The target is a DUF1722 domain-containing protein from Paenibacillus aquistagni.

Target sequence: MEQKHPSMTNSLKSVRYEAERQWALRKYDIMARGYQFYKEVSQCFREASTITNYAMIIERLNEISSEEPYSAAGLRTSIEHMWGYINKKATSAERQHMKMLWQQWQEELSRHPASTGWSITELPSSAAALLDYIKTLSDVYQITYLQNSFKASFCALN

Starting nanobody, numbered sequentially along the chain: QVQLVESGGGSVQAGGSLRLSCAASGSTSDIAVMGWFRQAPGKEREGVAALLIGTGQAYYADSVKGRFTVSLDNAKNTVYLQMNSLKPEDTALYYCAAFVLRRGSSKLFGATKYWGQGTQVTVSA

Here is the predicted structure of the unmutated complex.
């Protein structure tokens, strides 16, 4: 007989599933605001064991999305992770195009050196172009995880 | 400090209804989540329902979904658990709990937790 995890009940499973679903959809948006938020939520999942624990994770995701602006450092990390799904599938031309968009974004950042964050609802046009390209390639290569993330997160802001 | 007082427990026949109340007092403005828990004799305490104060979104254990409803009266700082279609297996000591999130420097589950004293619910076959 296989042993089942003793902390899993039918009741706990459905609220855990909802929290995990929300996390999967929102992970890269949360990371784009700050890698520390990604680490915080990941640790919470390792510790969670009750309906209330999972409800608190969902509340924290909502709080971050409503209160924390995107940051240049967070966007860099998030874009690098998402590109990791595409990189080995991409053609040489696609990788060159990505590199060009990345350089344009770095140039925009250097022209506005006082800016360290953006509003909750705004991205500069160069960062938006990068995200849109990744979204497009996620459709080309049928990368379901990224497709779902863009439907739930960055797409709503764009 | 937050203080929680449960009331509304009692004995009822299977199929009956009860409404539990959890009155919160003290520093209640920082409460992020209210939870209902229960503990039957010889069992571990289990979560029954959770309410996100900011959005009003509620989550339920599958065993009570469709039968139990959590709601908030902000004017009275009171959370209710409406329990319908009660079954003998719902017999337990019911607790409310309040969770205060500390933003910035604390881990989520390092949040301050407050517990009520509990109220007994007994459902006869």
């Amino acid at each position: 007989m296989e042993q089942k995890h003793p902390s899993m009940t039918n009741s706990l499973k459905s609220v855990r599933y909802e929290a995990e679903r929300q996390w999967a959809l929102r992970k890269y948006d949360i990371m784009a605001r700050g890698y520390q938020f990604y680490k915080e939520v990941s640790q919470c999942f390792r510790e969670a064991s009750t309906i209330t624990n999972y409800a608190m994770i969902i509340e924290r995701l909502n709080e971050i999305s409503s209160e924390e602006p995107y940051s240049a450092a967070g966007l860099r990390t998030s874009i690098e992770h998402m590109w990791g799904y595409i990189n080995k599938k991409a053609t040489s031309a696609e990788r060159q195009h990505m590199k060009m968009l990345w350089q344009q974004w770095q140039e925009e950042l250097s022209r506005h050196p006082a800016s360290t964050g953006w509003s909750i609802t705004e991205l500069p046009s160069s960062a938006a172009a990068l995200l849109d390209y990744i979204k497009t390639l996620s459709d080309v290569y049928q990368i379901t995880y990224l497709q779902n993330s863009f439907k739930a997160s960055f797409c709503a802001l764009n | 400090q937050v203080q929680l007082v449960e009331s509304g427990g009692g004995s009822v026949q299977a199929g009956g209804s009860l409404r539990l109340s959890c009155a919160a007092s003290g520093s209640t403005s920082d409460i992020a989540v209210m939870g209902w828990f229960r503990q039957a004799p010889g069992k571990e305490r289990e979560g029954v329902a959770a309410l996100l104060i900011g959005t009003g979104q509620a989550y339920y254990a599958d065993s009570v979904k469709g039968r139990f409803t959590v709601s908030l009266d902000n004017a009275k700082n009171t959370v209710y658990l409406q329990m319908n279609s009660l079954k003998p297996e719902d017999t337990a000591l019911y607790y409310c709990a309040a969770f205060v999130l500390r933003r910035g420097s604390s881990k989520l589950f390092g949040a301050t937790k407050y517990w009520g004293q509990g109220t007994q619910v007994t459902v006869s076959a």

All structures and binding outcomes here are computed predictions, not measurements.

## Round 1

The binder's Leu108 goes to Tyr and Phe109 to Asp, both in CDR3. The starting design, our first incumbent, has no reliable docked position, so neither residue has assignable contacts. Checked in silico, the pair looks like a downgrade. The variant cannot be placed reliably either, leaving no contacts to explain why.

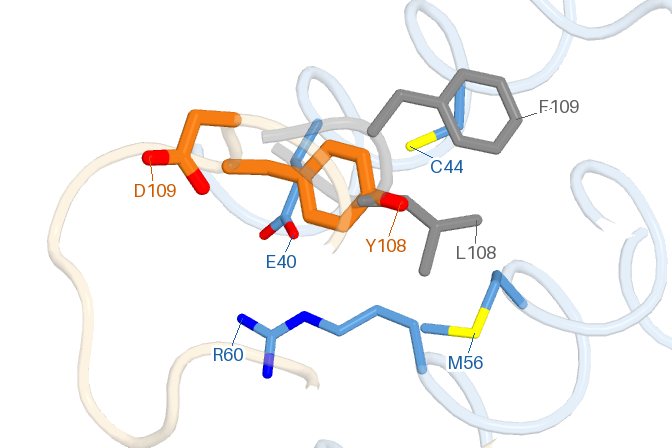
Leu108 to Tyr and Phe109 to Asp near target Glu40, Cys44, Met56 and Arg60, with old side chains gray, new ones orange and target residues blue. Each close-up shows one of several predicted models, with close polar atoms joined by dashes; only those that persist from model to model count as bonds in the text.

## Round 2

Val33 to Lys, in CDR1, accompanies Leu108 to Tyr; neither old residue has a defined partner. Modeling suggests that the binder loses affinity. Its placement stays uncertain, and the added charge cannot be judged apart from the added ring.

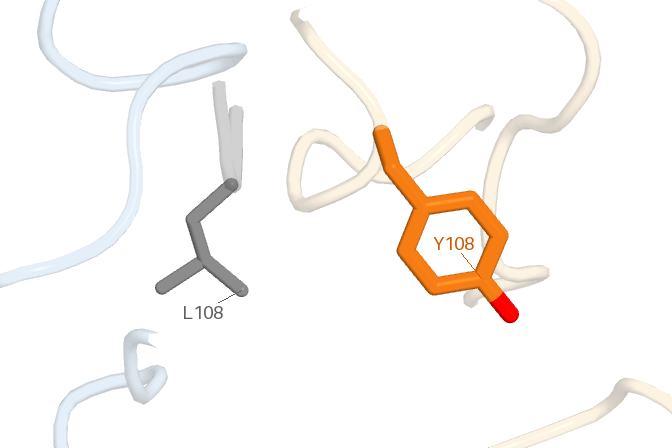
Leu108 to Tyr, with no target residue close enough to draw.

## Round 3

Leu52 in CDR2 becomes Tyr and Ser106 in CDR3 becomes Ile, again with no established contacts. Predicted association is disfavored relative to the incumbent. Both side chains grow, but no dependable interface emerges.

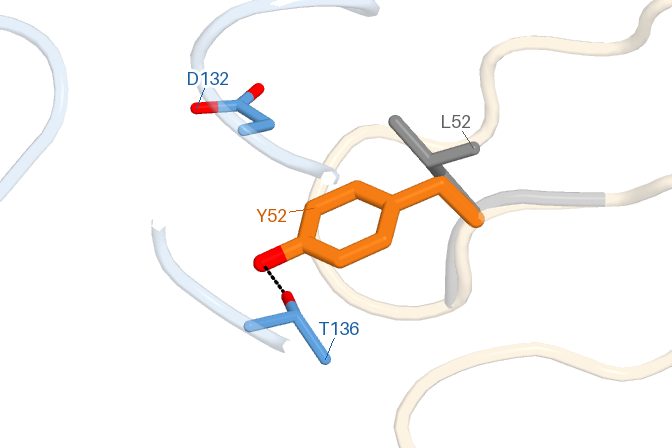
Leu52 to Tyr near target Asp132 and Thr136, with the old binder laid onto the new pose.

## Round 4

Leu108 goes to Pro and Phe109 to Ser, replacing two hydrophobic residues whose partners are unknown. In silico, this looks like a downgrade. Proline restricts the backbone, but docking is too uncertain to say whether that matters.

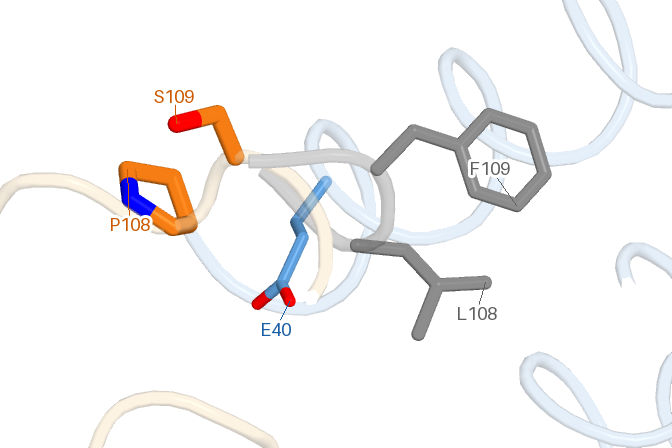
Leu108 to Pro and Phe109 to Ser near target Glu40, with the old binder laid onto the new pose.

## Round 5

Tyr59 to Trp in CDR2 joins Phe99 to Thr, Leu108 to Tyr and Ala111 to Leu in CDR3. None has assignable contacts beforehand. Modeling suggests weaker binding. The complex remains unresolved, and the starting design stays the incumbent.

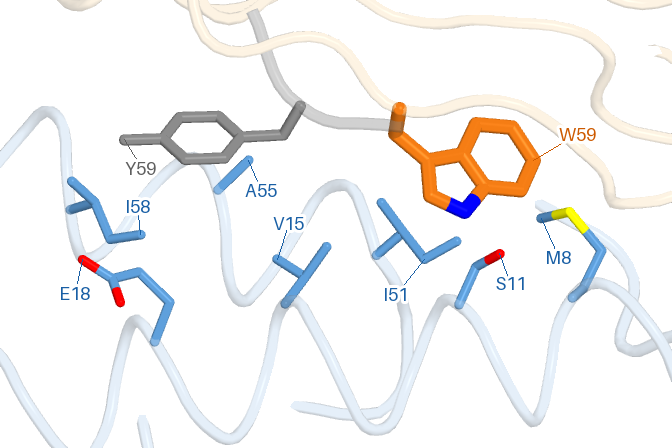
Tyr59 to Trp among target residues including Ser11, Val15, Glu18 and Ile58.

## Round 6

Gly54 in CDR2 becomes Ser and Leu101 in CDR3 becomes Phe, both without defined partners so far. Predicted association is strongly favored over the incumbent, and both changes carry forward.

The binder now docks convincingly against a target helix. Ser54 hydrogen-bonds to the target's Glu59 and Asn62, and its backbone also bonds to Glu59. Phe101 lies against the target's Met56, Glu59, Arg60 and Glu63. The hydroxyl plausibly fixes CDR2 in place while the ring covers methionine and the carbon stems of the charged residues, though their contributions cannot be separated.

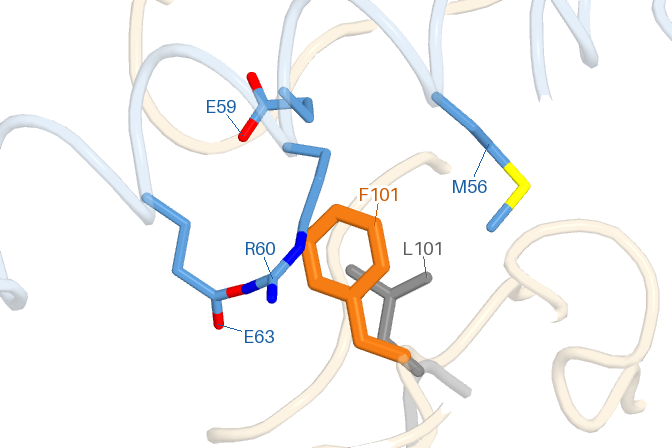
Leu101 to Phe beside target Met56, Glu59, Arg60 and Glu63.

## Round 7

Ser54 to Ala removes the hydroxyl that bonds to the target's Glu59 and Asn62, while Arg103 to Lys alters CDR3's salt bridge partner for target Glu67. Checked in silico, this looks like a major downgrade. Reliable docking disappears. Since lysine keeps the charge, the missing hydroxyl is the likelier cause, though it is not tested alone.

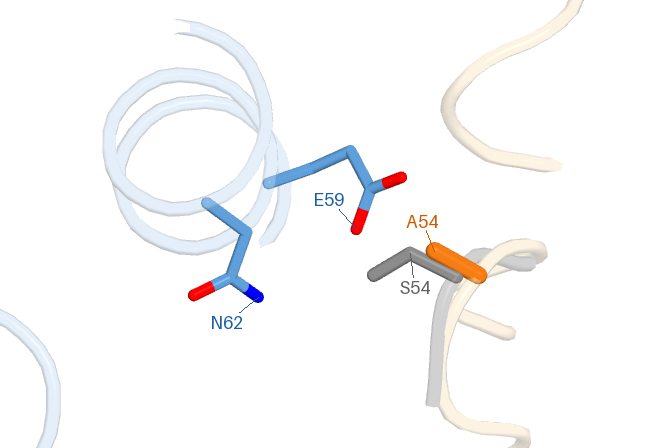
Ser54 to Ala beside target Glu59 and Asn62.

## Round 8

Leu52, resting on the target's Ala55, Ile58 and Glu59, becomes Tyr. Phe99, against target Thr52 and Met56, becomes Leu. Modeling suggests a large loss of affinity, and the binder no longer has a dependable position. Tyrosine may crowd the helix, or leucine may cover less of it than the ring did.

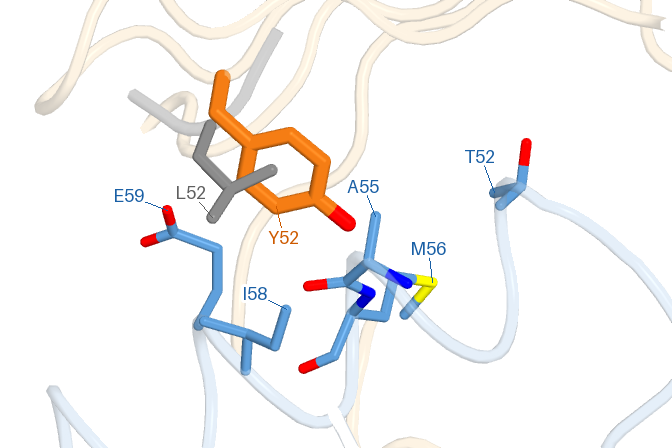
Leu52 to Tyr beside target Thr52, Ala55, Met56, Ile58 and Glu59.

## Round 9

Phe99 to Arg replaces the ring on the target's Thr52 and Met56, and Arg103 to Glu reverses the charge paired with target Glu67. Predicted association is heavily disfavored relative to the incumbent. No trustworthy pose survives. A charge on a largely nonpolar patch and an acid facing another acid are both plausible causes.

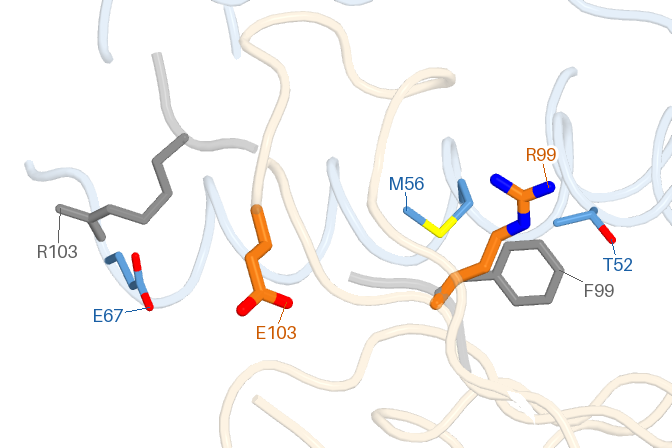
Phe99 to Arg and Arg103 to Glu with target Thr52, Met56 and Glu67.

## Round 10

The changes are Val33 to Ile, Tyr59 to Val, Phe101 to Met and Ser105 to Gln. On the target, Val33 contacts Ala55 and Met56, Tyr59 contacts Val15, Phe101 spans Met56, Glu59, Arg60 and Glu63, and Ser105 grazes Glu40. In silico, the set looks like a severe downgrade. Docking becomes uncertain, perhaps because two contacting rings go at once.

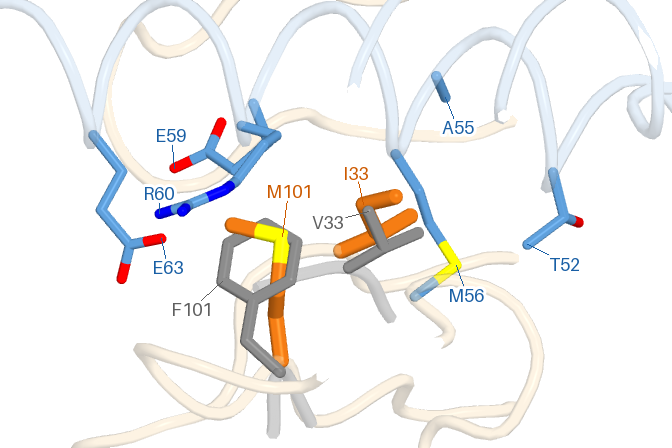
Phe101 to Met and Val33 to Ile with target residues including Ala55, Met56, Glu59 and Arg60.

## Round 11

Ser54, bonded to the target's Glu59 and Asn62, becomes Phe. Ser105, at the edge of target Glu40, becomes Thr. Modeling suggests that affinity falls sharply.

Phe54 keeps the backbone bond to Glu59 and leans on that residue, but the side-chain bonds vanish. Thr105 has no lasting contact. Binder Ala32 also loses target Glu59, and binder Asp62 loses target Ser11. A bulky ring seems a poor substitute for a small hydrogen-bonding group here.

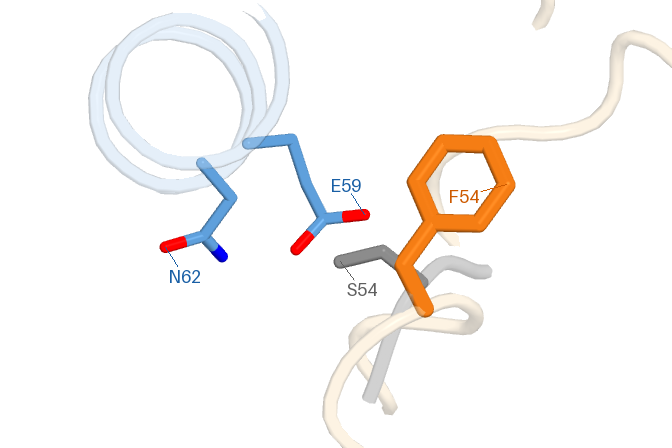
Ser54 to Phe beside target Glu59 and Asn62.

## Round 12

Thr55 goes to Ser, Arg103 to Lys, Leu108 to Thr and Phe109 to Ser. On the target, Thr55 skims Glu59 and Asn62, and Arg103 pairs with Glu67. Leu108 contacts Cys44, Met56, Ile57 and Arg60, while Phe109 contacts Cys44, Glu47, Ala48, Asn53 and Ile57. Predicted association is on par with the incumbent, which stays.

Ser55 still skims Glu59, and Lys103 pairs with target Glu63 instead. Thr108 only brushes target Glu40, and Ser109 makes no stable contact. Binder Ala32 gains target Met56, while binder Asp62 loses target Ser11. Shedding so much packing without a net cost suggests that the two large hydrophobic residues are dispensable. Tolerance of Lys103 also points toward Ala54 as the problem in round 7.

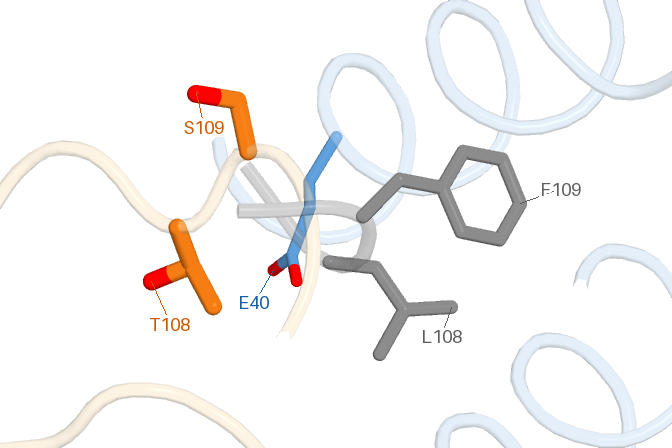
Phe109 to Ser and Leu108 to Thr near target Glu40, with the old binder laid onto the new pose.

## Round 13

Ala32 in CDR1 goes to Ser, Phe101 to Trp, Ser106 to Gly and Phe109 to Tyr. Ala32 rests on the target's Glu59, and Ser106 grazes its Glu40. Phe101 covers the target patch from Met56 to Glu63, and Phe109 the one around Cys44 and Ala48. Checked in silico, this looks like a downgrade.

Trp101 contacts target Cys44, Met56 and Arg60 and bonds to the Met56 backbone, but leaves Glu59 and Glu63. Tyr109 retains only target Glu47, adding a bond to its backbone. Ser32 and Gly106 make marginal contacts. The new hydrogen bonds may not repay the rearranged packing.

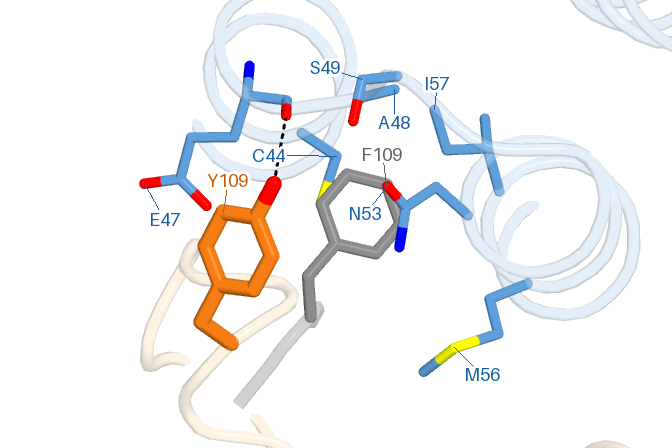
Phe109 to Tyr among target residues including Cys44, Glu47, Ala48 and Asn53.

## Round 14

Leu52 becomes Tyr, Ser54 becomes Thr, Phe101 becomes Ser and Phe109 becomes Tyr. The first three sit around the target's Glu59, while Phe109 lies by its Cys44 and Glu47. Modeling suggests a steep drop in affinity, with no reliable pose. Disturbing three central contacts together is the probable reason, so threonine at 54 cannot be judged separately.

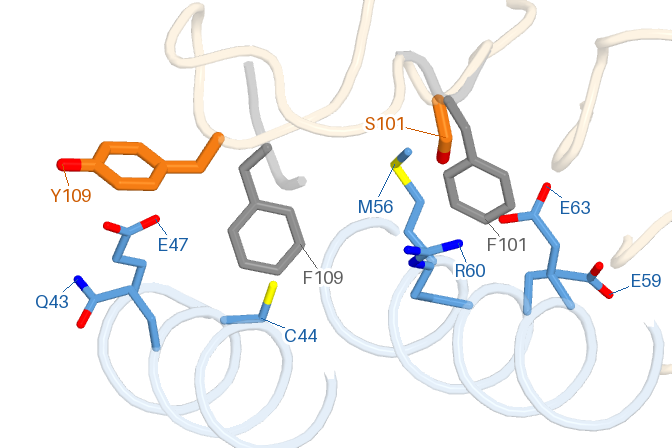
Phe109 to Tyr and Phe101 to Ser with target residues including Cys44, Glu47, Met56 and Glu59.

## Round 15

Val33 to Ala trims a contact with the target's Ala55 and Met56, and Ser54 to Ala removes the hydroxyl serving its Glu59 and Asn62. Predicted association is strongly disfavored relative to the incumbent. Docking again turns unreliable. Both Ala54 variants behave this way, supporting a role for the hydroxyl, although the smaller residue at 33 may contribute.

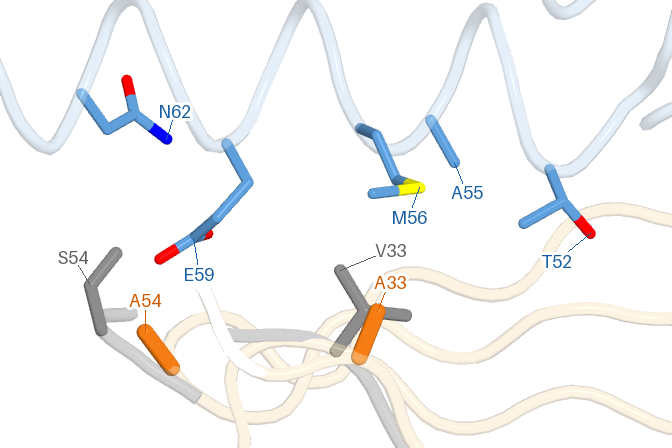
Val33 to Ala and Ser54 to Ala with target Thr52, Ala55, Met56, Glu59 and Asn62.

## Round 16

Ala50 to Val in CDR2 joins Lys107 to Gly, Phe109 to Ser and Lys113 to Glu in CDR3. Ala50 skims the target's Ile51 and Ala55, Phe109 fills the target patch around Cys44 and Ala48, and neither lysine holds a contact. In silico, this looks like an upgrade, and all four changes carry forward.

Ser109 and the binder's Leu108 each make a backbone hydrogen bond to target Glu47, and Leu108 now rests on Glu47 and Ala48. Val50 and Gly107 touch the target lightly, and Glu113 stays clear. Phe101 slips off target Glu59 and Glu63, and binder Asp62 off target Ser11. A flexible glycine and a smaller residue at 109 may let the loop settle closer, but no single change can be credited.

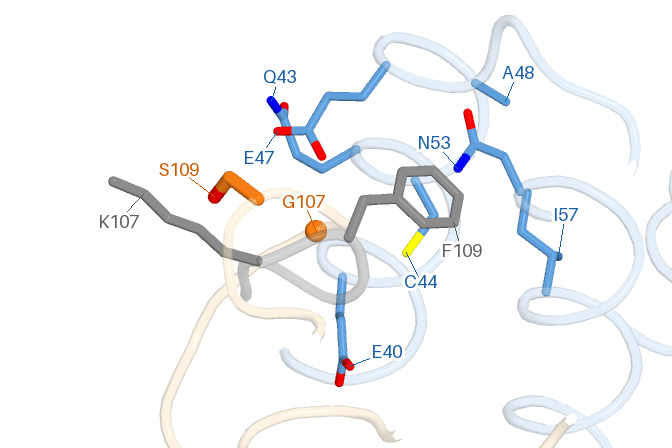
Phe109 to Ser and Lys107 to Gly among target residues including Glu40, Cys44, Glu47 and Ala48.

## Round 17

Thr55, grazing the target's Asn62, becomes Ser. Leu108, which contacts target Cys44, Glu47, Ala48 and Asn53 and bonds to Glu47 through its backbone, becomes Thr. Modeling suggests that the binder gains affinity, and both changes are kept.

Ser55 just reaches target Glu59, and Thr108 only brushes Cys44 and Glu47. However, Phe101 regains target Glu59 and Glu63, and binder Ala32 gains target Met56. Loosening the peripheral grip may let the central residues seat better. Both changes also appeared in round 12 without a net benefit, so context probably matters.

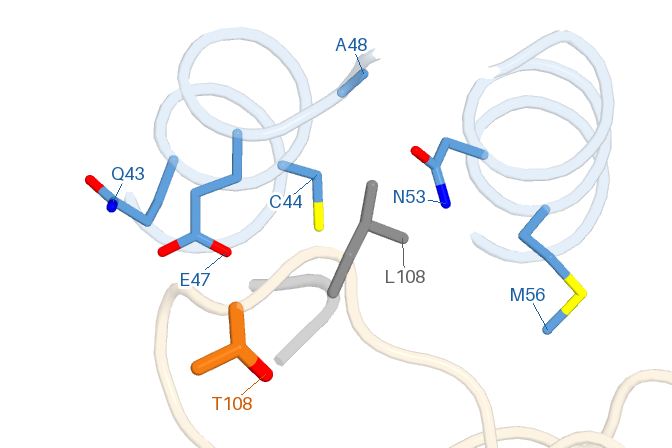
Leu108 to Thr among target residues including Cys44, Glu47, Ala48 and Asn53.

## What the predictions favor

The round 17 design is the best overall, with a confidently modeled interface and predicted binding far better than the start. It carries Val50, Ser54, Ser55, Phe101, Gly107, Thr108, Ser109 and Glu113.

Final sequence: QVQLVESGGGSVQAGGSLRLSCAASGSTSDIAVMGWFRQAPGKEREGVAVLLISSGQAYYADSVKGRFTVSLDNAKNTVYLQMNSLKPEDTALYYCAAFVFRRGSSGTSGATEYWGQGTQVTVSA

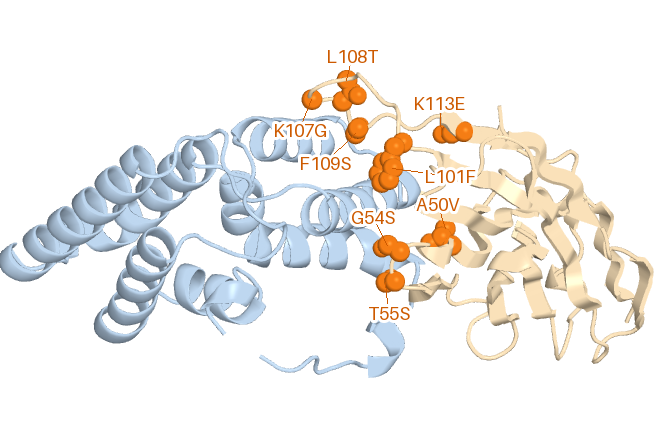
The final complex, with the target pale blue, the binder pale orange and side chains that differ from the start as orange spheres.

The predictions favor nonpolar cover for the target's helical stretch from Thr52 to Glu63. Target Met56 is the hub, contacted by the binder's Ala32, Val33, Phe99, Phe101 and Ala111, while binder Leu52 covers target Ile58 and Glu59. Alongside, a small hydroxyl at binder position 54 suits target Glu59 and Asn62. A positive residue at 103 can pair with target Glu63, though Arg103 also sits near the like-charged target Arg60.

A second patch lies near the target's N-terminus. Binder Tyr59 covers target Asn10, Ser11, Leu12 and Val15, and binder Val50 meets Leu12. From the framework, Tyr60 bonds backbone to backbone with Asn10 and Leu12, Asp62 bonds to Ser11 and pairs with Lys13, and Lys65 bonds to the backbone of target Ser7. These framework positions were never varied.

Although changes always came in groups, the predictions favor keeping Leu52, Ser54 and phenylalanine at 99 and 101, with small residues at 107 to 109. They argue against losing the hydroxyl at 54, putting tyrosine at 52, or combining a charge at 99 with an acid at 103. Extra packing near the target's Cys44 appears less valuable than a well-seated core around its Met56 and Glu59.